# Nanobody design against a GIY-YIG domain-containing protein

The target is a GIY-YIG domain-containing protein from Pseudomonadota.

Target sequence: MPLDYVVYKLTFPNGKIYVGKDIGAQGHSLRYFGSWDNELVQKDFSDEQLRDFSIRKEIIFESKSKTEVSKKEGELILQLRSNVPSIGYNMTHRSQLSN

Starting nanobody, numbered sequentially along the chain: EVQLVESGGGLVQPGRSLTLSCAASGFNVLRYPMGWYRQAPGKQRELVAAIFGATTNYADSVKGRFTISRDNAKNSIYLQMNSLRPEDTALYYCARRNTDGYGDEYFYWGQGTQVTVSS

The two are predicted to dock like this:
């Protein structure tokens, strides 16, 4: 069953997060891992940790409006600070961190 | 150099099983999301199964029949395909998924291995 468009939050085993959206024509899919900064993730986890590594995915907003979902994604990245490297794995809005 | 080499495809009857293998070189399969994709003639390439760490995902059409796995010592991933159906006929690709945190993605692809399910 297709879902509405969504903003989702991923939580990694170290507590860091990634906030993303799914606005594809097929709606939300549990198959989509997300588009986190994988270079930073690789630095944060050893091979031993990756063997037992699981990512939690939560739907934190949904709407029939692509515009609302896209706006909400940006708001939540800033509100949750997932663009701060010590907190999350989003590259979007990192240039806005300098106050 | 990143290389992905698939093997194990073939012609099988409906209801039978196959195991696909993907040997990777130039990187550690544990450290990237890896997956199997397939493309039937005239259709777009679609995700079949993906693995990263201990997390796996499956397309709805294969859930319960296909299992993705990883062997870290052999730097390889596998796709166990049970209860094969004619609609599973496709060219199957191994892929490494690359992401940069901006919402974009790109893939390194293997050459593919053909699976044909026919009476």
């Amino acid at each position: 069953m297709p879902l509405d468009y969504v903003v989702y939050k991923l939580t990694f085993p170290n507590g860091k997060i990634y906030v993303g959206k799914d606005i594809g024509a097929q709606g939300h899919s549990l198959r989509y891992f997300g588009s986190w900064d994988n270079e930073l993730v690789q630095k944060d986890f050893s091979d031993e940790q990756l063997r037992d590594f699981s990512i939690r995915k939560e739907i934190i907003f949904e709407s029939k409006s692509k515009t609302e979902v896209s706006k909400k994604e940006g708001e939540l990245i800033l509100q949750l600070r997932s663009n701060v490297p010590s907190i999350g794995y989003n590259m979007t809005h990192r240039s806005q961190l300098s106050n | 150099e990143v290389q992905l080499v698939e093997s194990g495809g073939g012609l099988v009857q409906p209801g039978r099983s196959l195991t696909l293998s993907c040997a990777a070189s130039g990187f550690n399969v544990l450290r990237y999301p890896m997956g199997w994709y397939r493309q039937a003639p005239g259709k777009q390439r679609e995700l079949v199964a993906a693995i990263f760490g201990a997390t796996t995902n499956y397309a709805d059409s294969v859930k319960g029949r296909f299992t993705i796995s990883r062997d870290n010592a052999k730097n390889s991933i596998y796709l166990q395909m049970n209860s094969l159906r004619p609609e599973d006929t496709a060219l199957y690709y191994c892929a490494r998924r690359n992401t940069d945190g901006y919402g974009d993605e790109y893939f390194y692809w293997g050459q593919g291995t053909q699976v044909t399910v026919s009476s």

All structures and outcomes here are computed predictions, not measurements.

## Round 1: D100R

Binder Asp100, in CDR3, only grazes target Ser35, Trp36, Asp37 and Met91. D100R seems to diminish predicted affinity sharply, so the starting nanobody remains the working design. The variant has no reliable placement, and the faint original contacts do not explain why charge reversal costs so much in this background.

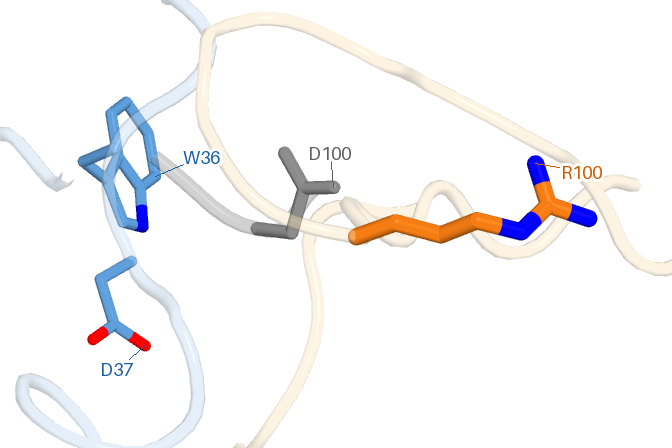
D100R overlaid on the earlier pose near target Trp36 and Asp37, with the old side chain gray, the new one orange and target residues blue. Here and below, any dashes link polar atoms that lie close in one sampled model; a bond that most other predictions lack is treated as absent in the text.

## Round 2: A54Y + R97N

Binder Ala54 (CDR2) rests on target Asp52 and shares a backbone hydrogen bond with Phe53. Binder Arg97 (CDR3) lies against target Tyr32 and hydrogen-bonds to Ser35 and the Gly34 backbone. In our computational screen, the pair is predicted to leave binding about unchanged, and it is not kept.

The tyrosine retains the backbone bond and lies against target Leu50 and Arg51, while the asparagine just brushes target Arg31. Binder Gly101 loses its bonds to target Trp36 and Met91. New contacts, including binder Tyr37 with target Leu30, may offset the losses.

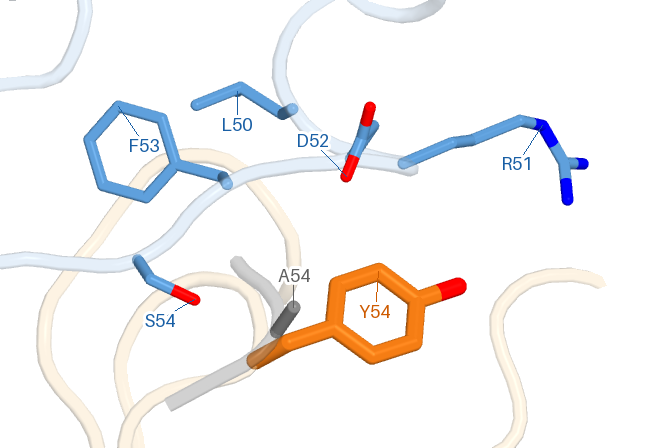
A54Y beside target Leu50, Arg51, Asp52, Phe53 and Ser54.

## Round 3: A50T + I51S

In CDR2, binder Ala50 sits against target Phe33, which binder Ile51 scarcely reaches. The variant's predicted affinity comes out far behind the working design, and both changes are dropped. No dependable complex emerges. Threonine may crowd the target ring, or serine may remove hydrophobic support from the loop.

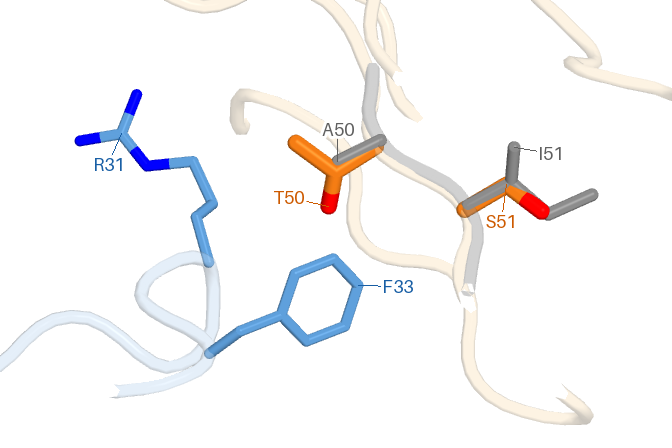
A50T + I51S overlaid on the earlier pose near target Arg31 and Phe33.

## Round 4: D104E

Binder Asp104, in CDR3, makes only glancing contact with target Ser35. The computed outcome of D104E is a large loss of binding, so aspartate stays. The pose becomes uncertain, and the contacts do not explain why a slightly longer acid matters so much.

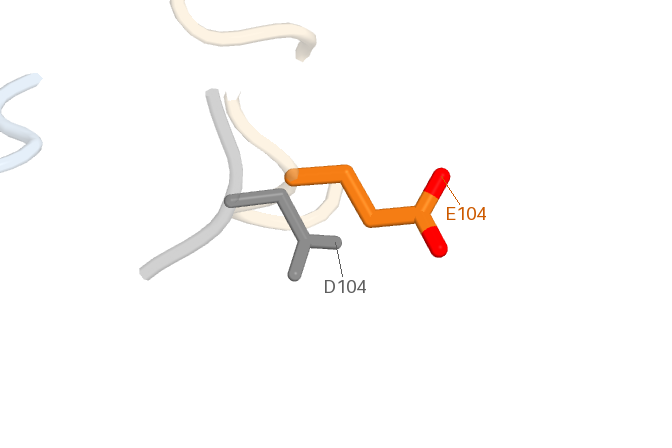
D104E overlaid on the earlier pose, with no target residue close enough to draw.

## Round 5: R31L + G101R

Binder Arg31 (CDR1) forms a salt bridge with target Asp47, hydrogen-bonds to Asn38, Gln42 and Phe45, and leans on Gln42 and Leu50. Binder Gly101 (CDR3) bonds backbone to backbone with target Ser35, Trp36 and Met91. Changing both loops greatly weakens predicted binding, and the pair is discarded.

The variant cannot be placed reliably. Either change could be responsible: leucine cannot make arginine's polar side-chain contacts, and a bulky replacement for glycine may hold the backbones apart.

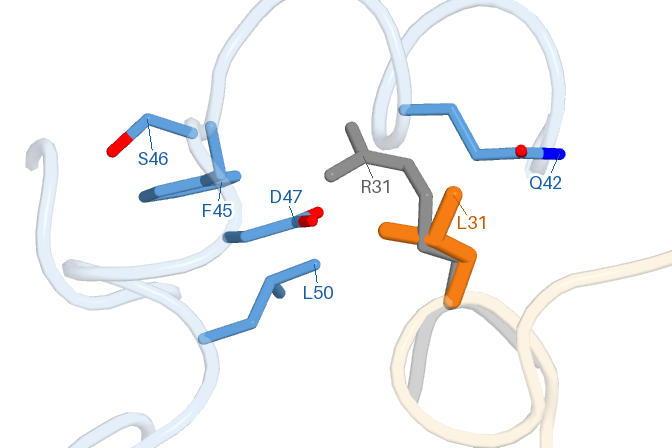
R31L overlaid on the earlier pose near target Gln42, Phe45, Asp47 and Leu50.

## Round 6: Y32P + D100L

Binder Tyr32 (CDR1) both touches and hydrogen-bonds to target Gln42, while binder Asp100 skims the surface around target Asp37. The pair seems to diminish modelled affinity severely and is set aside. No clear binding mode remains. Proline removes the tyrosine's ring and hydroxyl and may bend CDR1, though losing the aspartate could also contribute.

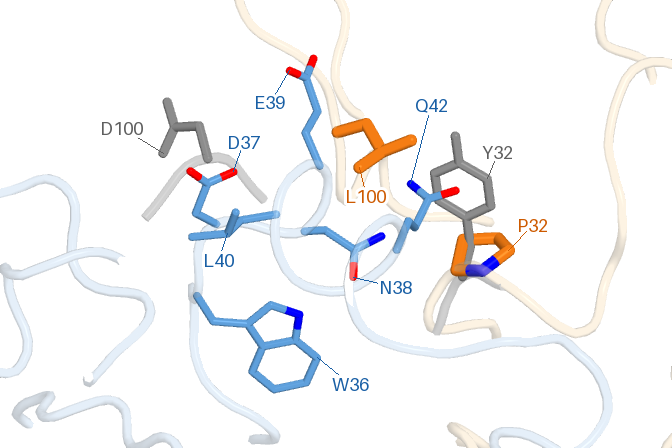
Y32P + D100L overlaid on the earlier pose near target Trp36, Asp37, Asn38 and Gln42.

## Round 7: D100N

Binder Asp100, lightly touching target Ser35 through Asp37 and Met91, becomes a neutral amide of similar size. D100N is predicted to weaken binding greatly and is not adopted. Its placement is doubtful. The aspartate may help shape CDR3 in this version of the nanobody, although its target contacts cannot establish that.

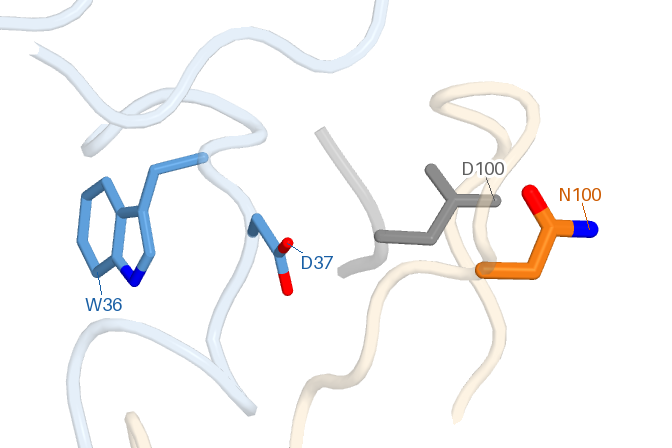
D100N overlaid on the earlier pose near target Trp36 and Asp37.

## Round 8: G53A + T99D

Binder Gly53 (CDR2) hardly meets target Leu50 and Phe53. Binder Thr99 (CDR3) rests on target Ser35 and hydrogen-bonds to the Trp36 backbone. Set against the working design, the variant's computed affinity comes out behind, and the pair is dropped. Without a trustworthy pose the cause is unclear, but a carboxylate may sit poorly against the target's backbone.

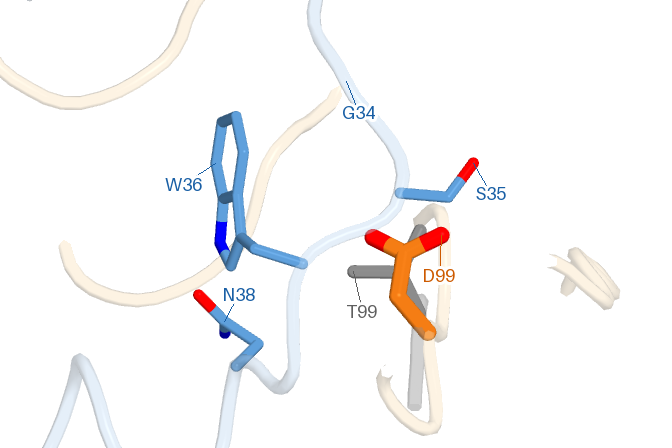
T99D beside target Gly34, Ser35, Trp36 and Asn38.

## Round 9: T99S + G101D

Binder Thr99 and Gly101 both hold CDR3 against target Ser35 and Trp36, and the glycine also bonds to target Met91. The predicted outcome is a loss of binding, so neither change is kept. The bound arrangement is unresolved. As in round 5, a side chain at binder position 101 may obstruct backbone pairing, but neither round isolates it.

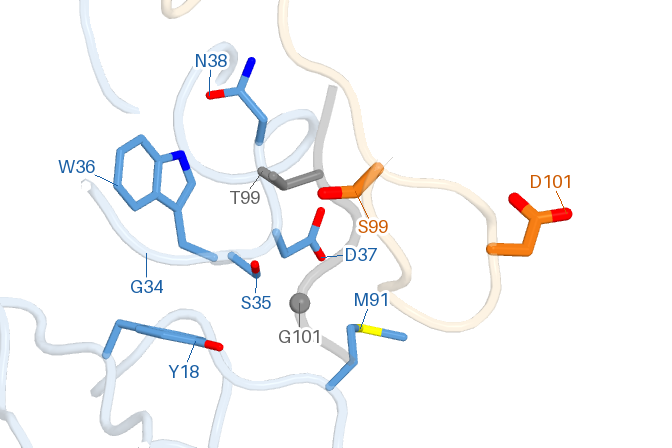
T99S + G101D overlaid on the earlier pose near target Ser35, Trp36, Asp37 and Met91.

## Round 10: V29T + G53A

Binder Val29 (CDR1) has no consistent target contact, and binder Gly53 only brushes target Leu50 and Phe53. These two small changes strengthen predicted binding, and both enter the working design.

Binder Thr29 still has no steady partner, but Ala53 now nestles against target Leu50 and Phe53. The backbone bond of binder Ala54 moves from target Phe53 to Leu50. Binder Phe52 trades target Ile55 for Val41, and binder Pro33 leaves target Phe33. The added methyl plausibly fills a hydrophobic gap, although V29T may contribute. This also makes T99D the likelier culprit in round 8.

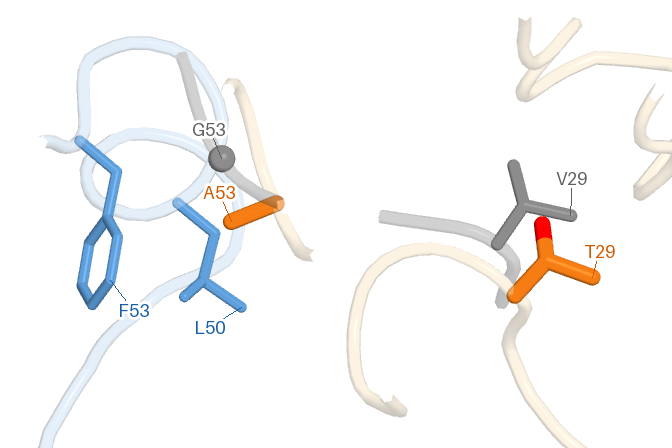
V29T + G53A with target Leu50 and Phe53.

## Round 11: F52I + T55K

In CDR2, binder Phe52 sits among target Phe33, Trp36, Val41 and Phe53, while binder Thr55 grazes target Phe33, Phe53 and Ser54. The pair seems to diminish expected affinity steeply and is rejected. There is no convincing pose. Isoleucine may fill the aromatic cluster poorly, and lysine would put a charge at its edge.

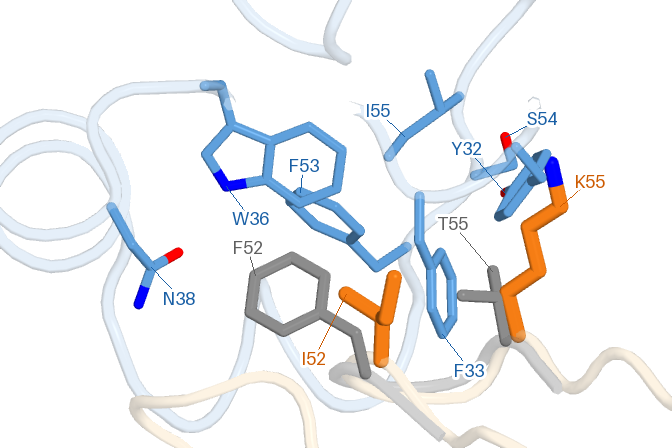
F52I + T55K overlaid on the earlier pose near target Phe33, Trp36, Phe53 and Ser54.

## Round 12: F52H

Binder Phe52 now changes alone, amid the same target residues, Phe33, Trp36, Val41 and Phe53. In the screen, F52H is predicted to weaken binding drastically, so phenylalanine stays. The variant finds no well-defined position. A smaller, more polar ring appears insufficient, suggesting that this patch needs a large hydrophobic aromatic.

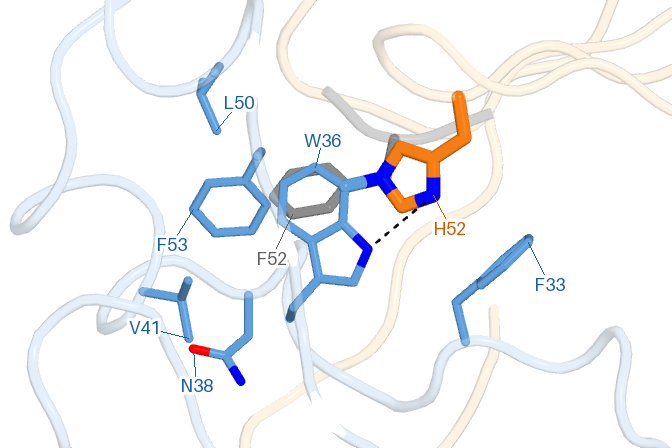
F52H among target Phe33, Trp36, Val41, Leu50 and Phe53.

## Round 13: I51L + G103S

Binder Ile51 (CDR2) has marginal contact with target Phe33, as does binder Gly103 (CDR3) with target Ser35, Met91 and Thr92. The variant's modelled affinity comes out about even, and the working design stands.

The leucine remains marginal, the serine has no lasting target contact, and binder Leu47 now meets target Arg31. Set beside round 3, this hints that binder position 51 mainly needs to stay hydrophobic.

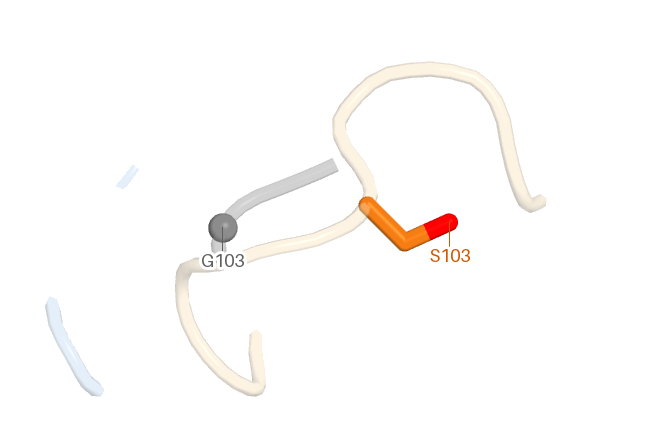
G103S with the old binder overlaid on the new pose and no target residue close enough to draw.

## Round 14: R31L + E105D

Binder Arg31 holds its network around target Gln42 and Asp47, and binder Glu105 (CDR3) hydrogen-bonds to target Ser35. The computed outcome is a large loss of binding, and the pair is discarded. No credible complex is predicted. Both R31L variants fare very poorly, which implicates the arginine's lost contacts, though neither tests it alone.

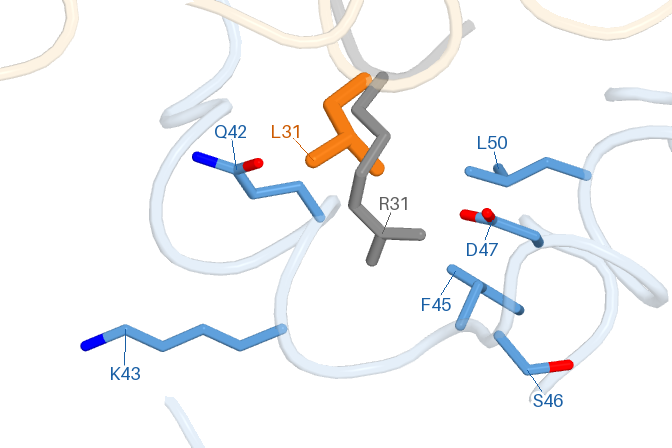
R31L overlaid on the earlier pose near target Gln42, Phe45, Asp47 and Leu50.

## Round 15: T55V

Binder Thr55 sits just within reach of target Phe33, Phe53 and Ser54. A swap of hydroxyl for methyl, T55V strengthens predicted binding and is carried forward.

Valine settles against those same residues, and binder Pro33 gains contact with target Trp36. Since the shape hardly changes, the likely benefit is a nonpolar surface facing the target's phenylalanines.

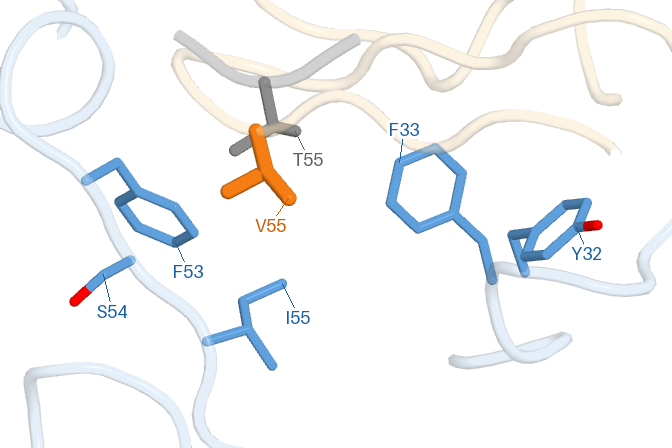
T55V beside target Tyr32, Phe33, Phe53, Ser54 and Ile55.

## Round 16: R97A + D104S

Binder Arg97 now lies against target Leu30 and Ser35 and bonds to the Gly34 backbone, while binder Asp104 skims target Ser35. The pair seems to leave predicted affinity intact and is not adopted.

Neither new residue holds a target contact, but binder Thr99 and Glu105 engage target Ser35, perhaps compensating. As in round 2, the arginine appears replaceable despite its contacts.

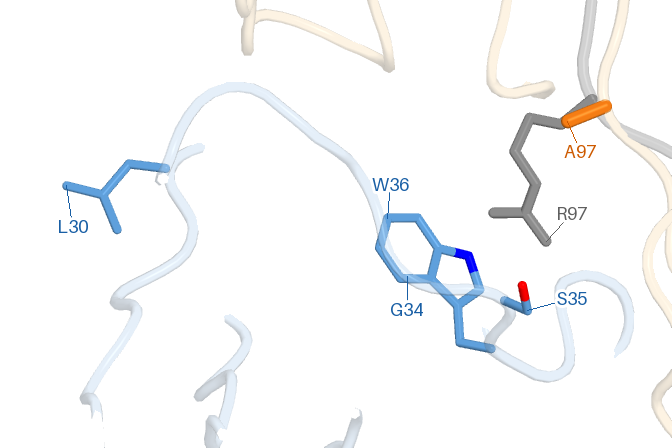
R97A near target Leu30, Gly34, Ser35 and Trp36.

## Round 17: N98A + D104G

In CDR3, binder Asn98 has no regular target partner, and binder Asp104 only brushes target Ser35. The pair is predicted to leave binding essentially unchanged, so the working design stays.

Neither replacement engages the target, the pose shifts, and binder Glu105 gains a hydrogen bond to target Ser35. Given rounds 4 and 16, binder position 104 may tolerate shrinking better than lengthening.

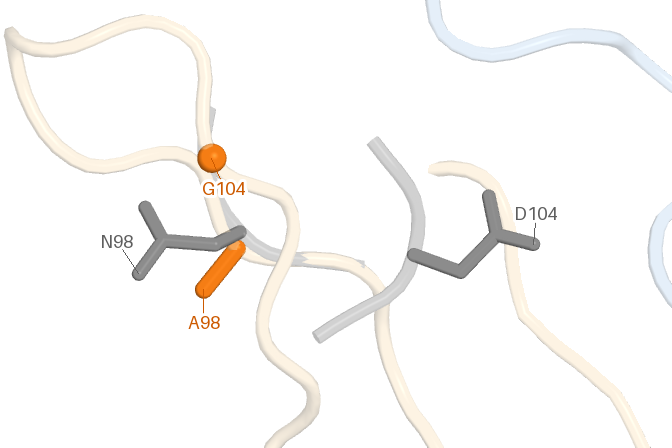
N98A + D104G with the old binder overlaid on the new pose and no target residue close enough to draw.

## Round 18: P33V + D100R

Binder Pro33 (CDR1) rests on target Trp36, and binder Asp100 now only grazes target Met91. The variant's predicted affinity comes out ahead, and it becomes the working design.

Valine contacts both target Phe33 and Trp36. Arginine lies against target Met91 and forms salt bridges with Asp37 and Glu39. Binder Thr99 adds a backbone bond to target Asn38 and contact with Glu39, and binder Phe52 reaches target Leu50.

D100R alone is strongly unfavorable in round 1, so its effect appears to depend on context. P33V or the changes kept earlier may let it reach the acidic patch, but the credit cannot be divided.

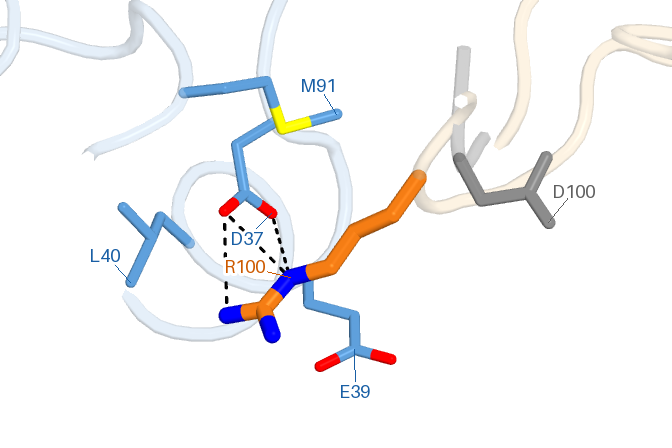
D100R beside target Asp37, Glu39, Leu40 and Met91.

## Round 19: A54S + Y102N + E105D

Binder Ala54 touches target Phe53 and shares a backbone bond with target Leu50. In CDR3, binder Tyr102 and Glu105 currently lack steady target contacts. The modelled outcome is a gain in binding, and all three changes are kept.

Serine retains the backbone bond and adds a hydrogen bond to the target Phe53 backbone. Asparagine meets target Met91, and aspartate bonds to target Ser35. Binder Arg97 and Thr99 regain bonds to target Ser35 and Trp36 respectively, while binder Arg100 loses its salt bridge to target Asp37. Together, the new polar contacts probably outweigh that loss.

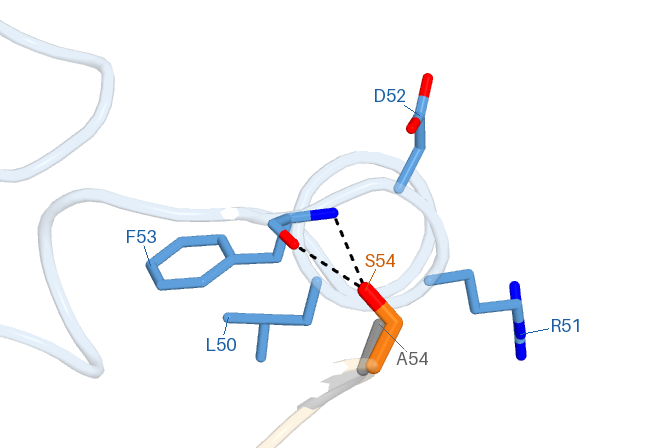
A54S beside target Leu50, Arg51, Asp52 and Phe53.

## V29T + P33V + G53A + A54S + T55V + D100R + Y102N + E105D

The best design overall carries these changes. Its interface is confidently modelled, and it is predicted to bind far better than the starting nanobody.

Final sequence: EVQLVESGGGLVQPGRSLTLSCAASGFNTLRYVMGWYRQAPGKQRELVAAIFASVTNYADSVKGRFTISRDNAKNSIYLQMNSLRPEDTALYYCARRNTRGNGDDYFYWGQGTQVTVSS

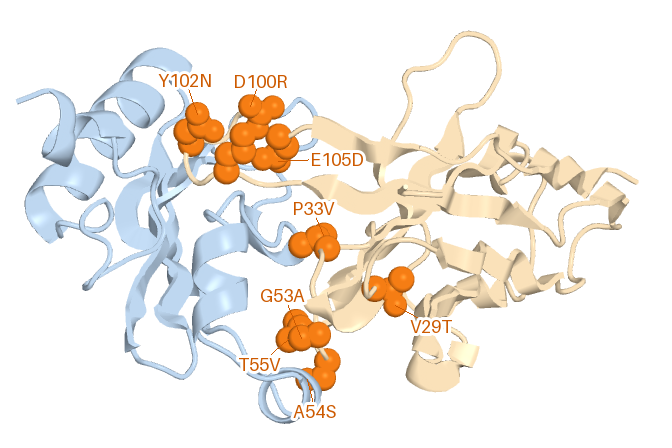
The whole final complex, with the target pale blue, the binder pale orange and side chains that differ from the start as orange spheres.

## What this target wants from a binder

The predictions favor close hydrophobic cover over target Phe33, Trp36, Leu50 and Phe53. Binder Phe52 supplies the central ring, surrounded by the compact nonpolar Val33, Ala50, Ala53 and Val55. At the rim, binder Ser54 bonds to the target's backbone.

They also favor two polar anchors. In CDR1, binder Arg31 pairs with target Asp47 and joins binder Tyr32 in holding target Gln42. In CDR3, binder Thr99 and Gly101 follow the target backbone around Ser35, Trp36 and Met91, supported by short polar side chains at binder positions 102 and 105. Binder Arg97 appears dispensable, and arginine at binder position 100 is favored only alongside other changes.

The predictions argue against a smaller or more polar residue at binder position 52, glutamate at 104, and replacing Asp100 alone in the starting nanobody. On the weaker evidence of paired changes, they also discourage losing binder Arg31 or Gly101, proline at 32, polar residues at 50 and 51, and a charge at 55 or 99.